User: A histidine stands out among the leucines and alanines of a largely helical site on a putative LysR-family regulatory protein from Tistrella. How do mutations change a 64-residue minibinder against it?

Target: MDLSFRHIRYFVAAAEAGSVTGAAALVGVSQSAVTEAIKSIEHQLGVPLLQRHPRGVSLTHEGHQFLRHAHAMIEALTAAGRTLSAAGRKLTGRLGLGVSPMVAGYFLADLLARFRRTFPGVEVAPSEDRRPFIEQLLINGELDVAILIVSEIEEKAALAHEVLARSQNRLWLPPNHRFLKRDRVTLFDVCEEPLIVLSADDYGDALARIFRRAGLTPRVLFETGSVEAVRSMVATGAGIAIAPDLAYRPWSLEGDRLEVRAIADPLPALDVGVVWRRGLERMPAVEHFLQSCRQGQRPGHRAGEMTA

Starting binder: SRKKFLKFFLEMFREFMESMLRAFKRAIKNNGGDDEEVKEIKEIFEEIYERAERFFEEEMEEED

The two are predicted to dock like this:
Amino acid sequence: MDLSFRHIRYFVAAAEAGSVTGAAALVGVSQSAVTEAIKSIEHQLGVPLLQRHPRGVSLTHEGHQFLRHAHAMIEALTAAGRTLSAAGRKLTGRLGLGVSPMVAGYFLADLLARFRRTFPGVEVAPSEDRRPFIEQLLINGELDVAILIVSEIEEKAALAHEVLARSQNRLWLPPNHRFLKRDRVTLFDVCEEPLIVLSADDYGDALARIFRRAGLTPRVLFETGSVEAVRSMVATGAGIAIAPDLAYRPWSLEGDRLEVRAIADPLPALDVGVVWRRGLERMPAVEHFLQSCRQGQRPGHRAGEMTA
Amino acid sequence: SRKKFLKFFLEMFREFMESMLRAFKRAIKNNGGDDEEVKEIKEIFEEIYERAERFFEEEMEEED
Repeated sequence: MDLSFRHIRYFVAAAEAGSVTGAAALVGVSQSAVTEAIKSIEHQLGVPLLQRHPRGVSLTHEGHQFLRHAHAMIEALTAAGRTLSAAGRKLTGRLGLGVSPMVAGYFLADLLARFRRTFPGVEVAPSEDRRPFIEQLLINGELDVAILIVSEIEEKAALAHEVLARSQNRLWLPPNHRFLKRDRVTLFDVCEEPLIVLSADDYGDALARIFRRAGLTPRVLFETGSVEAVRSMVATGAGIAIAPDLAYRPWSLEGDRLEVRAIADPLPALDVGVVWRRGLERMPAVEHFLQSCRQGQRPGHRAGEMTA
Repeated sequence: SRKKFLKFFLEMFREFMESMLRAFKRAIKNNGGDDEEVKEIKEIFEEIYERAERFFEEEMEEED
């Protein structure tokens, strides 16, 4: 008979909220999920734990006893978590971390520095690969977590994610480009110029879909997975590019200036997120990594920072 | 009864801890760890389980 901590959490929420509706809102699930979880517990124990009233739900006598033990279990799990966190500073093992190329180049370093400072005893073993391979490695247990562009995740049933940063997509221009003087620049206008296409992290395919949906065919001069090649070619005037703010820096490696501006057409933001196999968040090393990611999360800060 | 609830929660806690232990052993193995590191993690999990068992028993005594 397979009950889980999910069933216990739903029962506790219902008892504390005094209603199934309140519990569902509190834990972010449907009312039927809460009801079914409670029924499963009651069936296995052979006793009712809640009773309905016009005002909602209340605990039976057995429900009060069960709730006390449910709280004791939650407290024991919390204590176990603290013990494992202390052991984690002495853990000699590794956390397997997958990253995509754009994440590796423009997101990973600050996140790893923060994680290593908090958990100096955990060795992080980053590996870079294409998103589809990383998804498979997560599913088969060869990676523990990943940082990816989450809008392109294919294995949505097996993988959970949480958005860490939201990056706008803007037009990269050489200095003094005619588009810097215009009131607005549209995707139609972009088609008038040679376009350098960034292909890293599925970006080229996402951009192609945007142009196709608009009924436009851009003049693609060059397509590359290298953000730095895009930056250098734009900065020297070979063409223009649409690229995420995540990767924007105002100077190329050669020292040439790069300008940026908004595109008038609505473009979907590029979401960077942490990704893991559903259920693995209960593993302490994964839980600590996720916690570190959340502590560093500042919504929109990269979108509001035009220059580094 | 009290004993029925205690047995229920202790079994659920044990199964959860065993699942977590399997995940830790896999992580150690994937990071090049050896049998001694696995033994150390097992000992930590045993200590956690023993502490939880005592805690549950103390909570059950307070009901009396």

Expert: Every structure and outcome here is computed, with effects judged from predicted interfaces rather than measured. Each variant is compared with the parent, the best binder so far.

User: Would you expect F9Y, E37I and I41V to loosen the binder's hold?

Expert: Yes, the predicted hold loosens. Neither parent nor variant is placed reliably on the target, so contacts cannot explain why.

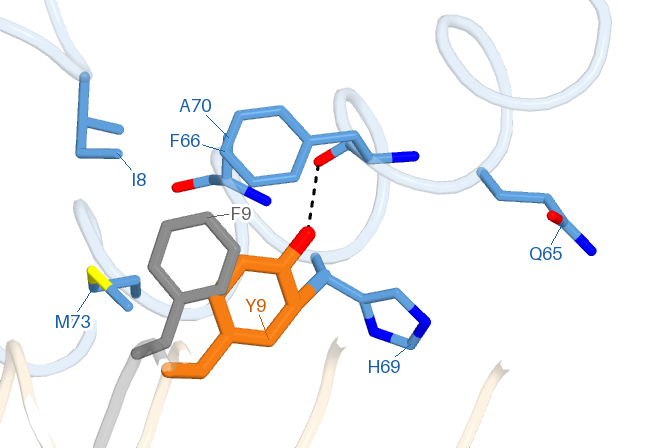
F9Y near target Phe66, His69 and Met73, with the old side chain gray, the new one orange and target residues blue. Here and below, any dashes link polar atoms that lie close in one sampled model; the text counts only contacts that most of the models share.

User: What is the expected binding outcome of M12F, N30Q and F56H?

Expert: Probably diminished binding. Positions 12 and 56 both receive new rings, but the binding mode remains too uncertain to interpret.

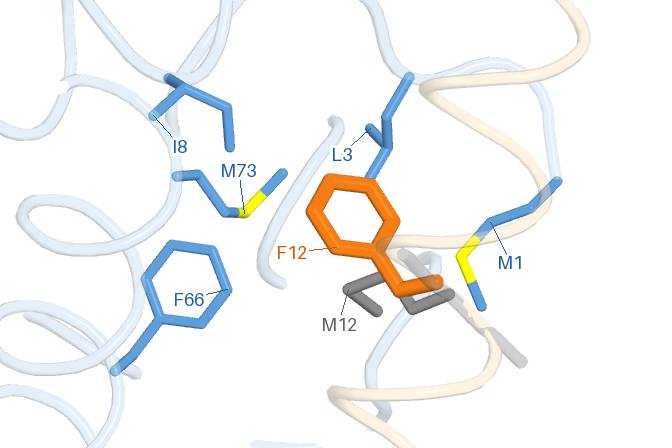
M12F near target Leu3, Ile8 and Phe66, with the old binder overlaid on the new pose.

User: Is the F13W, F55L variant predicted to bind better, worse or the same?

Expert: Worse. One aromatic side chain grows and another turns aliphatic, again without a trustworthy pose to explain it.

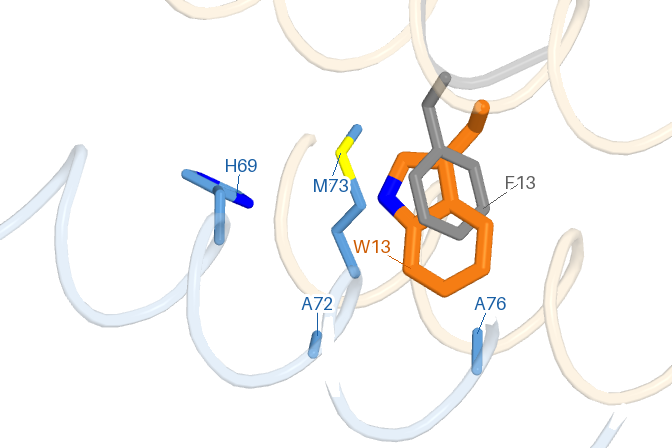
F13W near target His69, Met73 and Ala76, with the old binder overlaid on the new pose.

User: Were the binder to carry M12I and F56L, how would it fare?

Expert: Likely better, and this becomes the parent. A well-defined pose appears, with binder Ile12 against target Ser4, Phe5 and Ile8, and binder Leu56 against target Ala72 and Met73. Compact, branched hydrophobes may let both helices settle, though neither mutation can be credited alone.

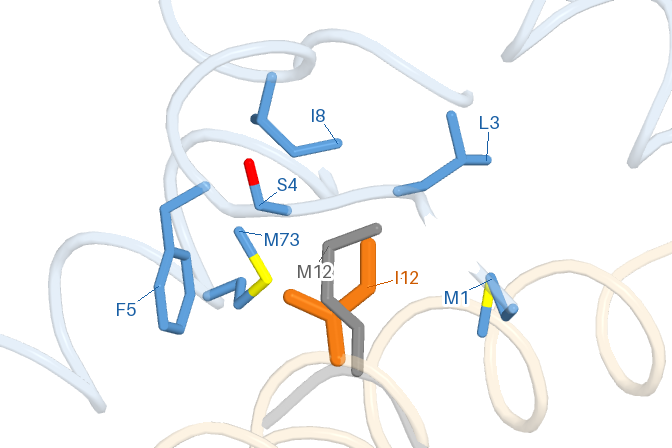
M12I beside target Ser4, Phe5 and Ile8.

User: Would you expect F9L and F55A to weaken the grip?

Expert: Yes, the predicted grip weakens and the pose becomes uncertain. In the parent, Phe9 nestles among target Ile8, Phe66, His69, Ala70 and Met73, while Phe55 covers target Ala72, Glu75 and Ala76. Smaller side chains probably leave these surfaces poorly covered.

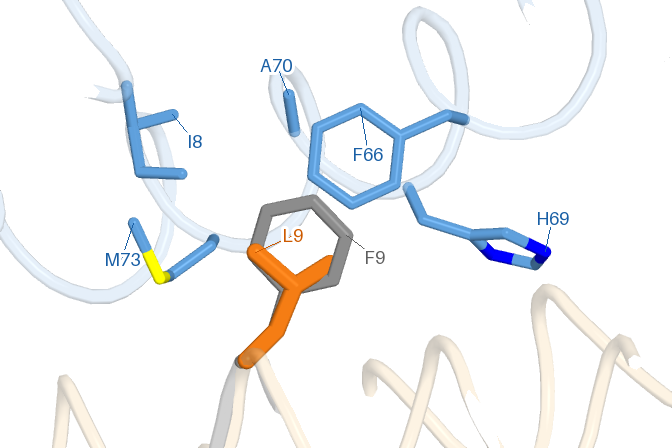
F9L among target Ile8, Phe66, His69 and Met73.

User: What binding outcome is expected from F5M?

Expert: Probably unchanged binding, so the parent stays. Methionine keeps the ring's contacts with target Leu45, Phe66 and His69 and trades Gln65 for Glu62, while binder Glu63 gains a hydrogen bond to target Gln65. A flexible hydrophobe apparently serves as well here.

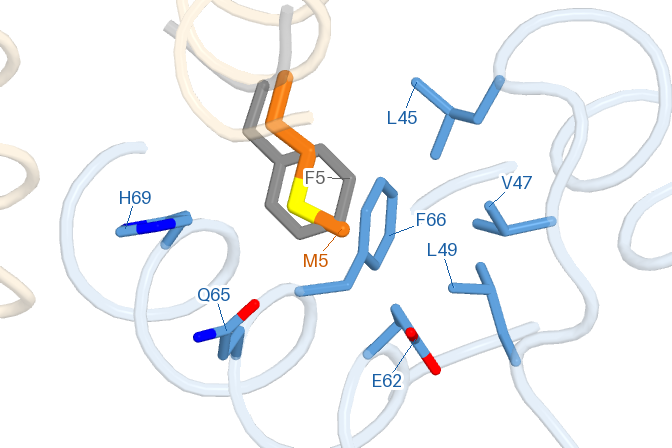
F5M near target Leu45, Glu62, Phe66 and His69.

User: Is M60F predicted to bind better, worse or the same?

Expert: About the same, and it is not kept. Either side chain rests against target His69, and a new hydrogen bond from binder Glu63 to that histidine brings no evident benefit.

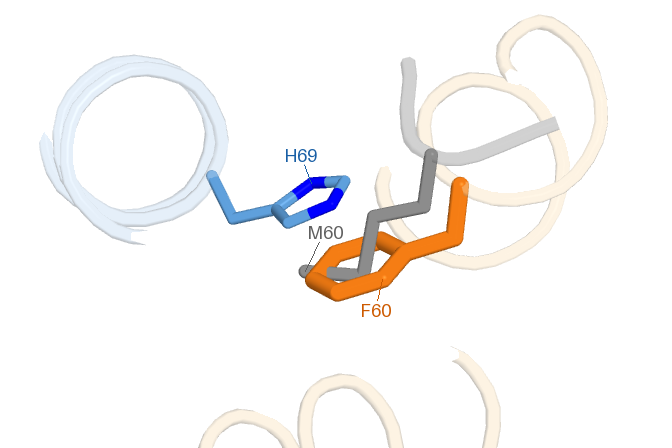
M60F beside target His69.

User: How would a binder with F13D, E37Y and F55M fare?

Expert: Likely worse, with no dependable pose. The parent's Phe13 lies on target Ala76, Leu77 and Ala80, a nonpolar patch where burying aspartate would be costly. Losing the binder's Phe55 ring may also hurt, whereas its Glu37 has no stable contact to lose.

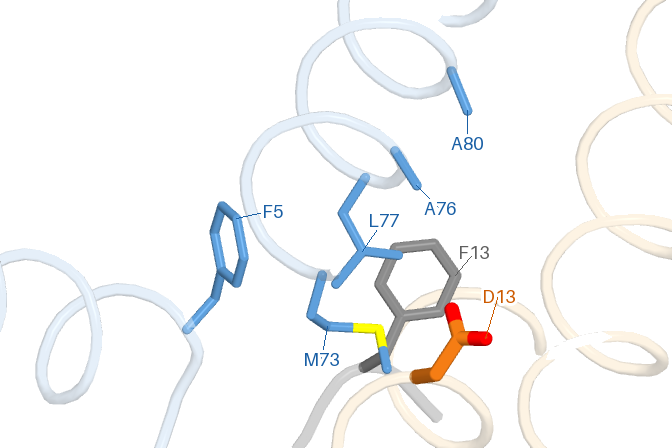
F13D near target Ala76, Leu77 and Ala80.

User: Would you expect F8W, F24H and M60L to loosen the hold?

Expert: Yes, the modelled hold loosens and the placement becomes unreliable. The parent's Phe8 fills a pocket of target Leu3, Ile8, Ile41, Gln44, Leu45 and Phe66, which tryptophan may overcrowd. Its Phe24 meets target Leu84, Ala87, Gly88 and Leu91, perhaps too greasy for histidine. M60L also alters a contact with target His69, so the cause is unresolved.

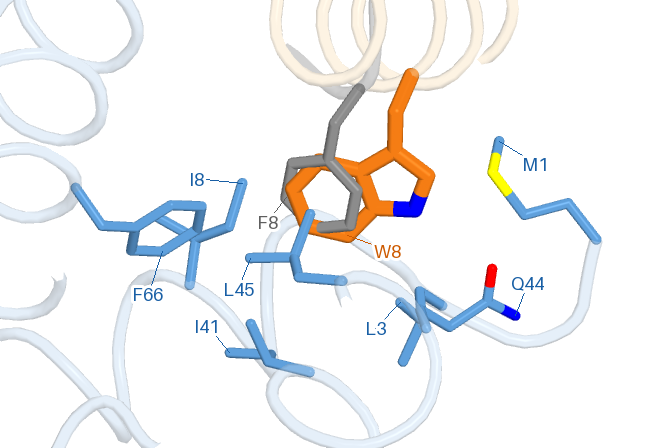
F8W among target Leu3, Ile41, Leu45 and Phe66.

User: What is the expected binding outcome of S1L, E59H and M60F?

Expert: Probably improved binding, and all three carry forward. Binder Leu1 reaches target Glu62, where serine had no steady partner. Binder His59 keeps glutamate's contact with target Ala72 and now both touches and hydrogen-bonds to target His69. Binder Phe60 also meets that histidine, but made little difference alone, which points toward the other mutations.

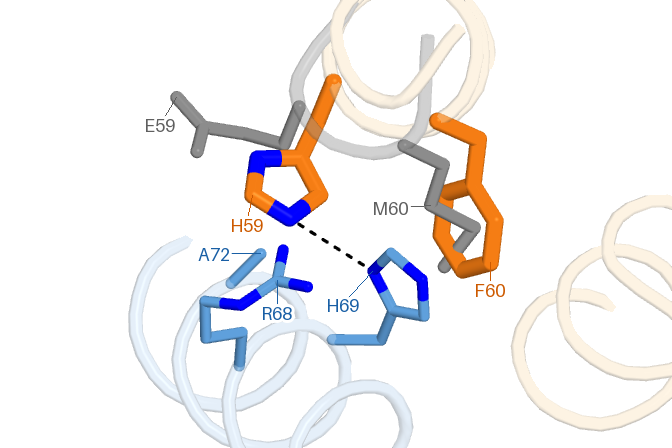
E59H and M60F near target Arg68, His69 and Ala72.

User: Is the F24Y, I28L, H59D variant predicted to bind better, worse or the same?

Expert: Worse. Binder Tyr24 swaps packing against target Leu84 for a hydrogen bond to its backbone, and position 28 loses a faint contact with target Leu91. Binder Asp59 forms a salt bridge with target Arg68 and keeps the hydrogen bond to His69, but neither it nor binder Phe5 packs against that ring any longer. The polar gains may not repay the lost packing.

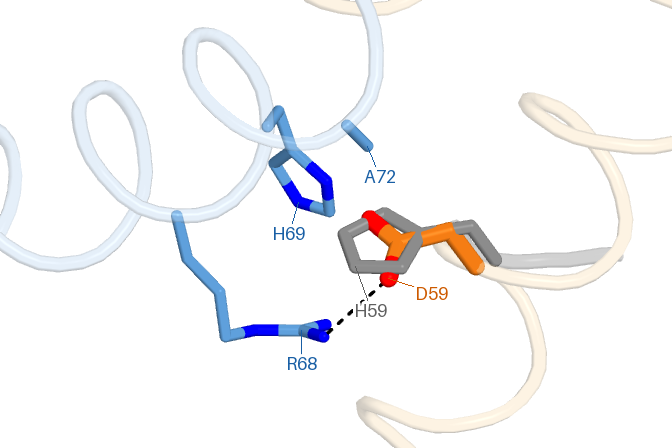
H59D near target Arg68, His69 and Ala72.

User: Were the binder to carry F5M, F16E and E63H, how would it fare?

Expert: Likely better, making this the parent. Binder Glu16 keeps the contact with target Leu77, reaches target Phe5 and forms a salt bridge with Arg277. Binder residues 13, 17 and 20 gain contacts with target Met73, Leu77 and Gly81, respectively. Binder His63 gives up a salt bridge to target Arg68, only grazing it and His69. Binder Met5 trades target Val47 and Gln65 for Glu62, but was neutral earlier, so F16E is a plausible, unproven contributor.

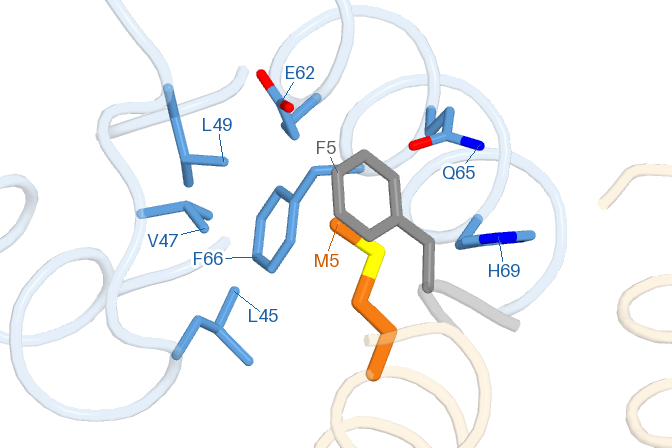
F5M among target Leu45, Val47, Glu62 and Phe66.

User: Would you expect F13L, I41G and I48T to slacken the hold?

Expert: No, the predicted hold tightens, and all three stay. Binder Leu13 retains only target Leu77, Gly41 gives up target Leu84 and Ala87 and just brushes Leu91, and Thr48 preserves contacts with target Ala80, Thr83 and Leu84. Meanwhile binder Met20, Phe24 and Glu40 gain target Leu77, Ala87 and Leu91, respectively, though Phe24 loses Ser85. Trimming bulk may let the helices seat better.

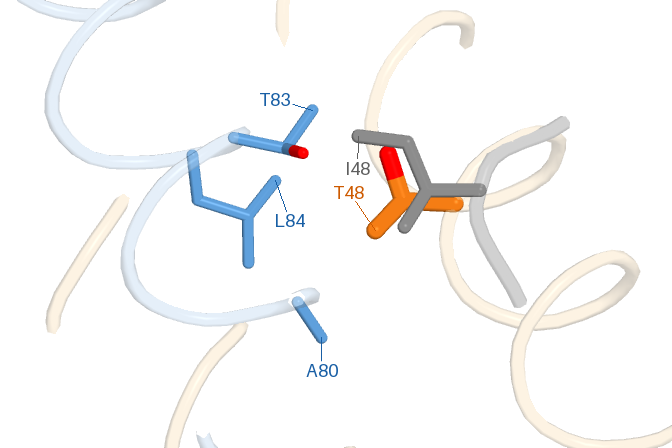
I48T beside target Ala80, Thr83 and Leu84.

User: What binding outcome is expected from E37Q?

Expert: Probably improved binding, so it is kept. Glutamate scarcely reaches target Leu91, whereas glutamine hydrogen-bonds to its backbone. The neutral amide can donate a hydrogen bond, which a carboxylate cannot, and that may explain the gain.

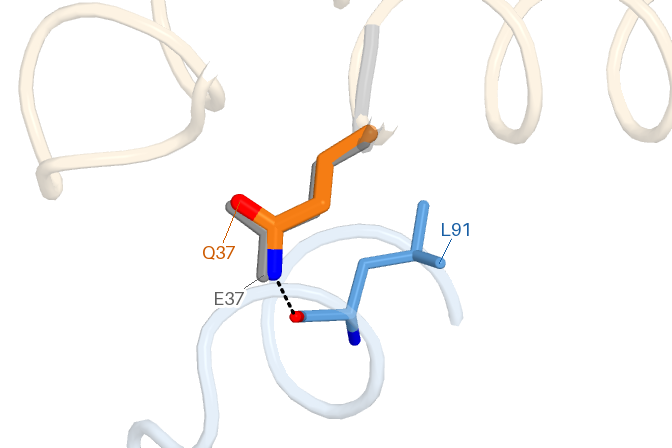
E37Q beside target Leu91.

User: Is the I28L, N31D, E57A variant predicted to bind better, worse or the same?

Expert: Worse. Binder Leu28 sits more firmly on target Leu91 but drops light contacts with Gly88 and Thr92. Binder Asp31 keeps target Thr92 and Arg94, adding a salt bridge to the latter, while position 57 has no lasting contact either way. Binder Phe24 loses target Ala87, but the contacts don't clearly explain the decline.

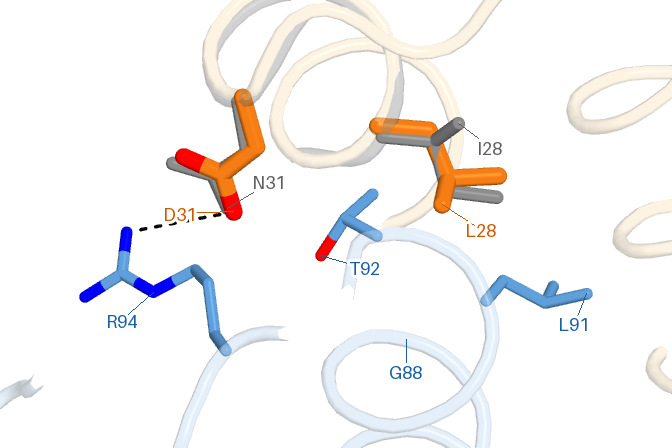
N31D and I28L near target Leu91, Thr92 and Arg94.

User: Which design comes out best?

Expert: The parent that gained E37Q, which has a confidently modelled interface and is predicted to bind far better than the start.

Final binder: LRKKMLKFFLEILREEMESMLRAFKRAIKNNGGDDEQVKEGKEIFEETYERAERFLEEHFEEHD

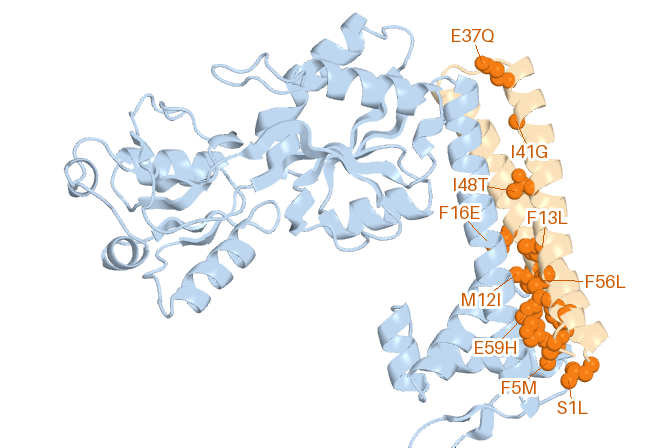
The final complex, with the target pale blue, the binder pale orange and side chains differing from the start as orange spheres.

User: What does this target want from a binder?

Expert: The predictions favor a long hydrophobic face. Binder Phe8 and Phe9 fill the region around target Ile8 and Phe66, Phe24 covers target Leu84, and Phe55 lies over target Ala72 and Ala76. Branched aliphatic residues suit binder positions 12, 13 and 56, small ones suit 41 and 48, and either methionine or phenylalanine serves at 5 and 60.

At the edges, they favor binder Gln37 bonding to the backbone of target Leu91 and binder His59 bonding to target His69, with Leu1 and Glu16 also part of improved variants. They disfavor replacing the rings at binder positions 8, 9, 24 and 55, putting charge at 13, or trading packing for salt bridges to target Arg68 or Arg94, although each warning comes from mutations made in combination.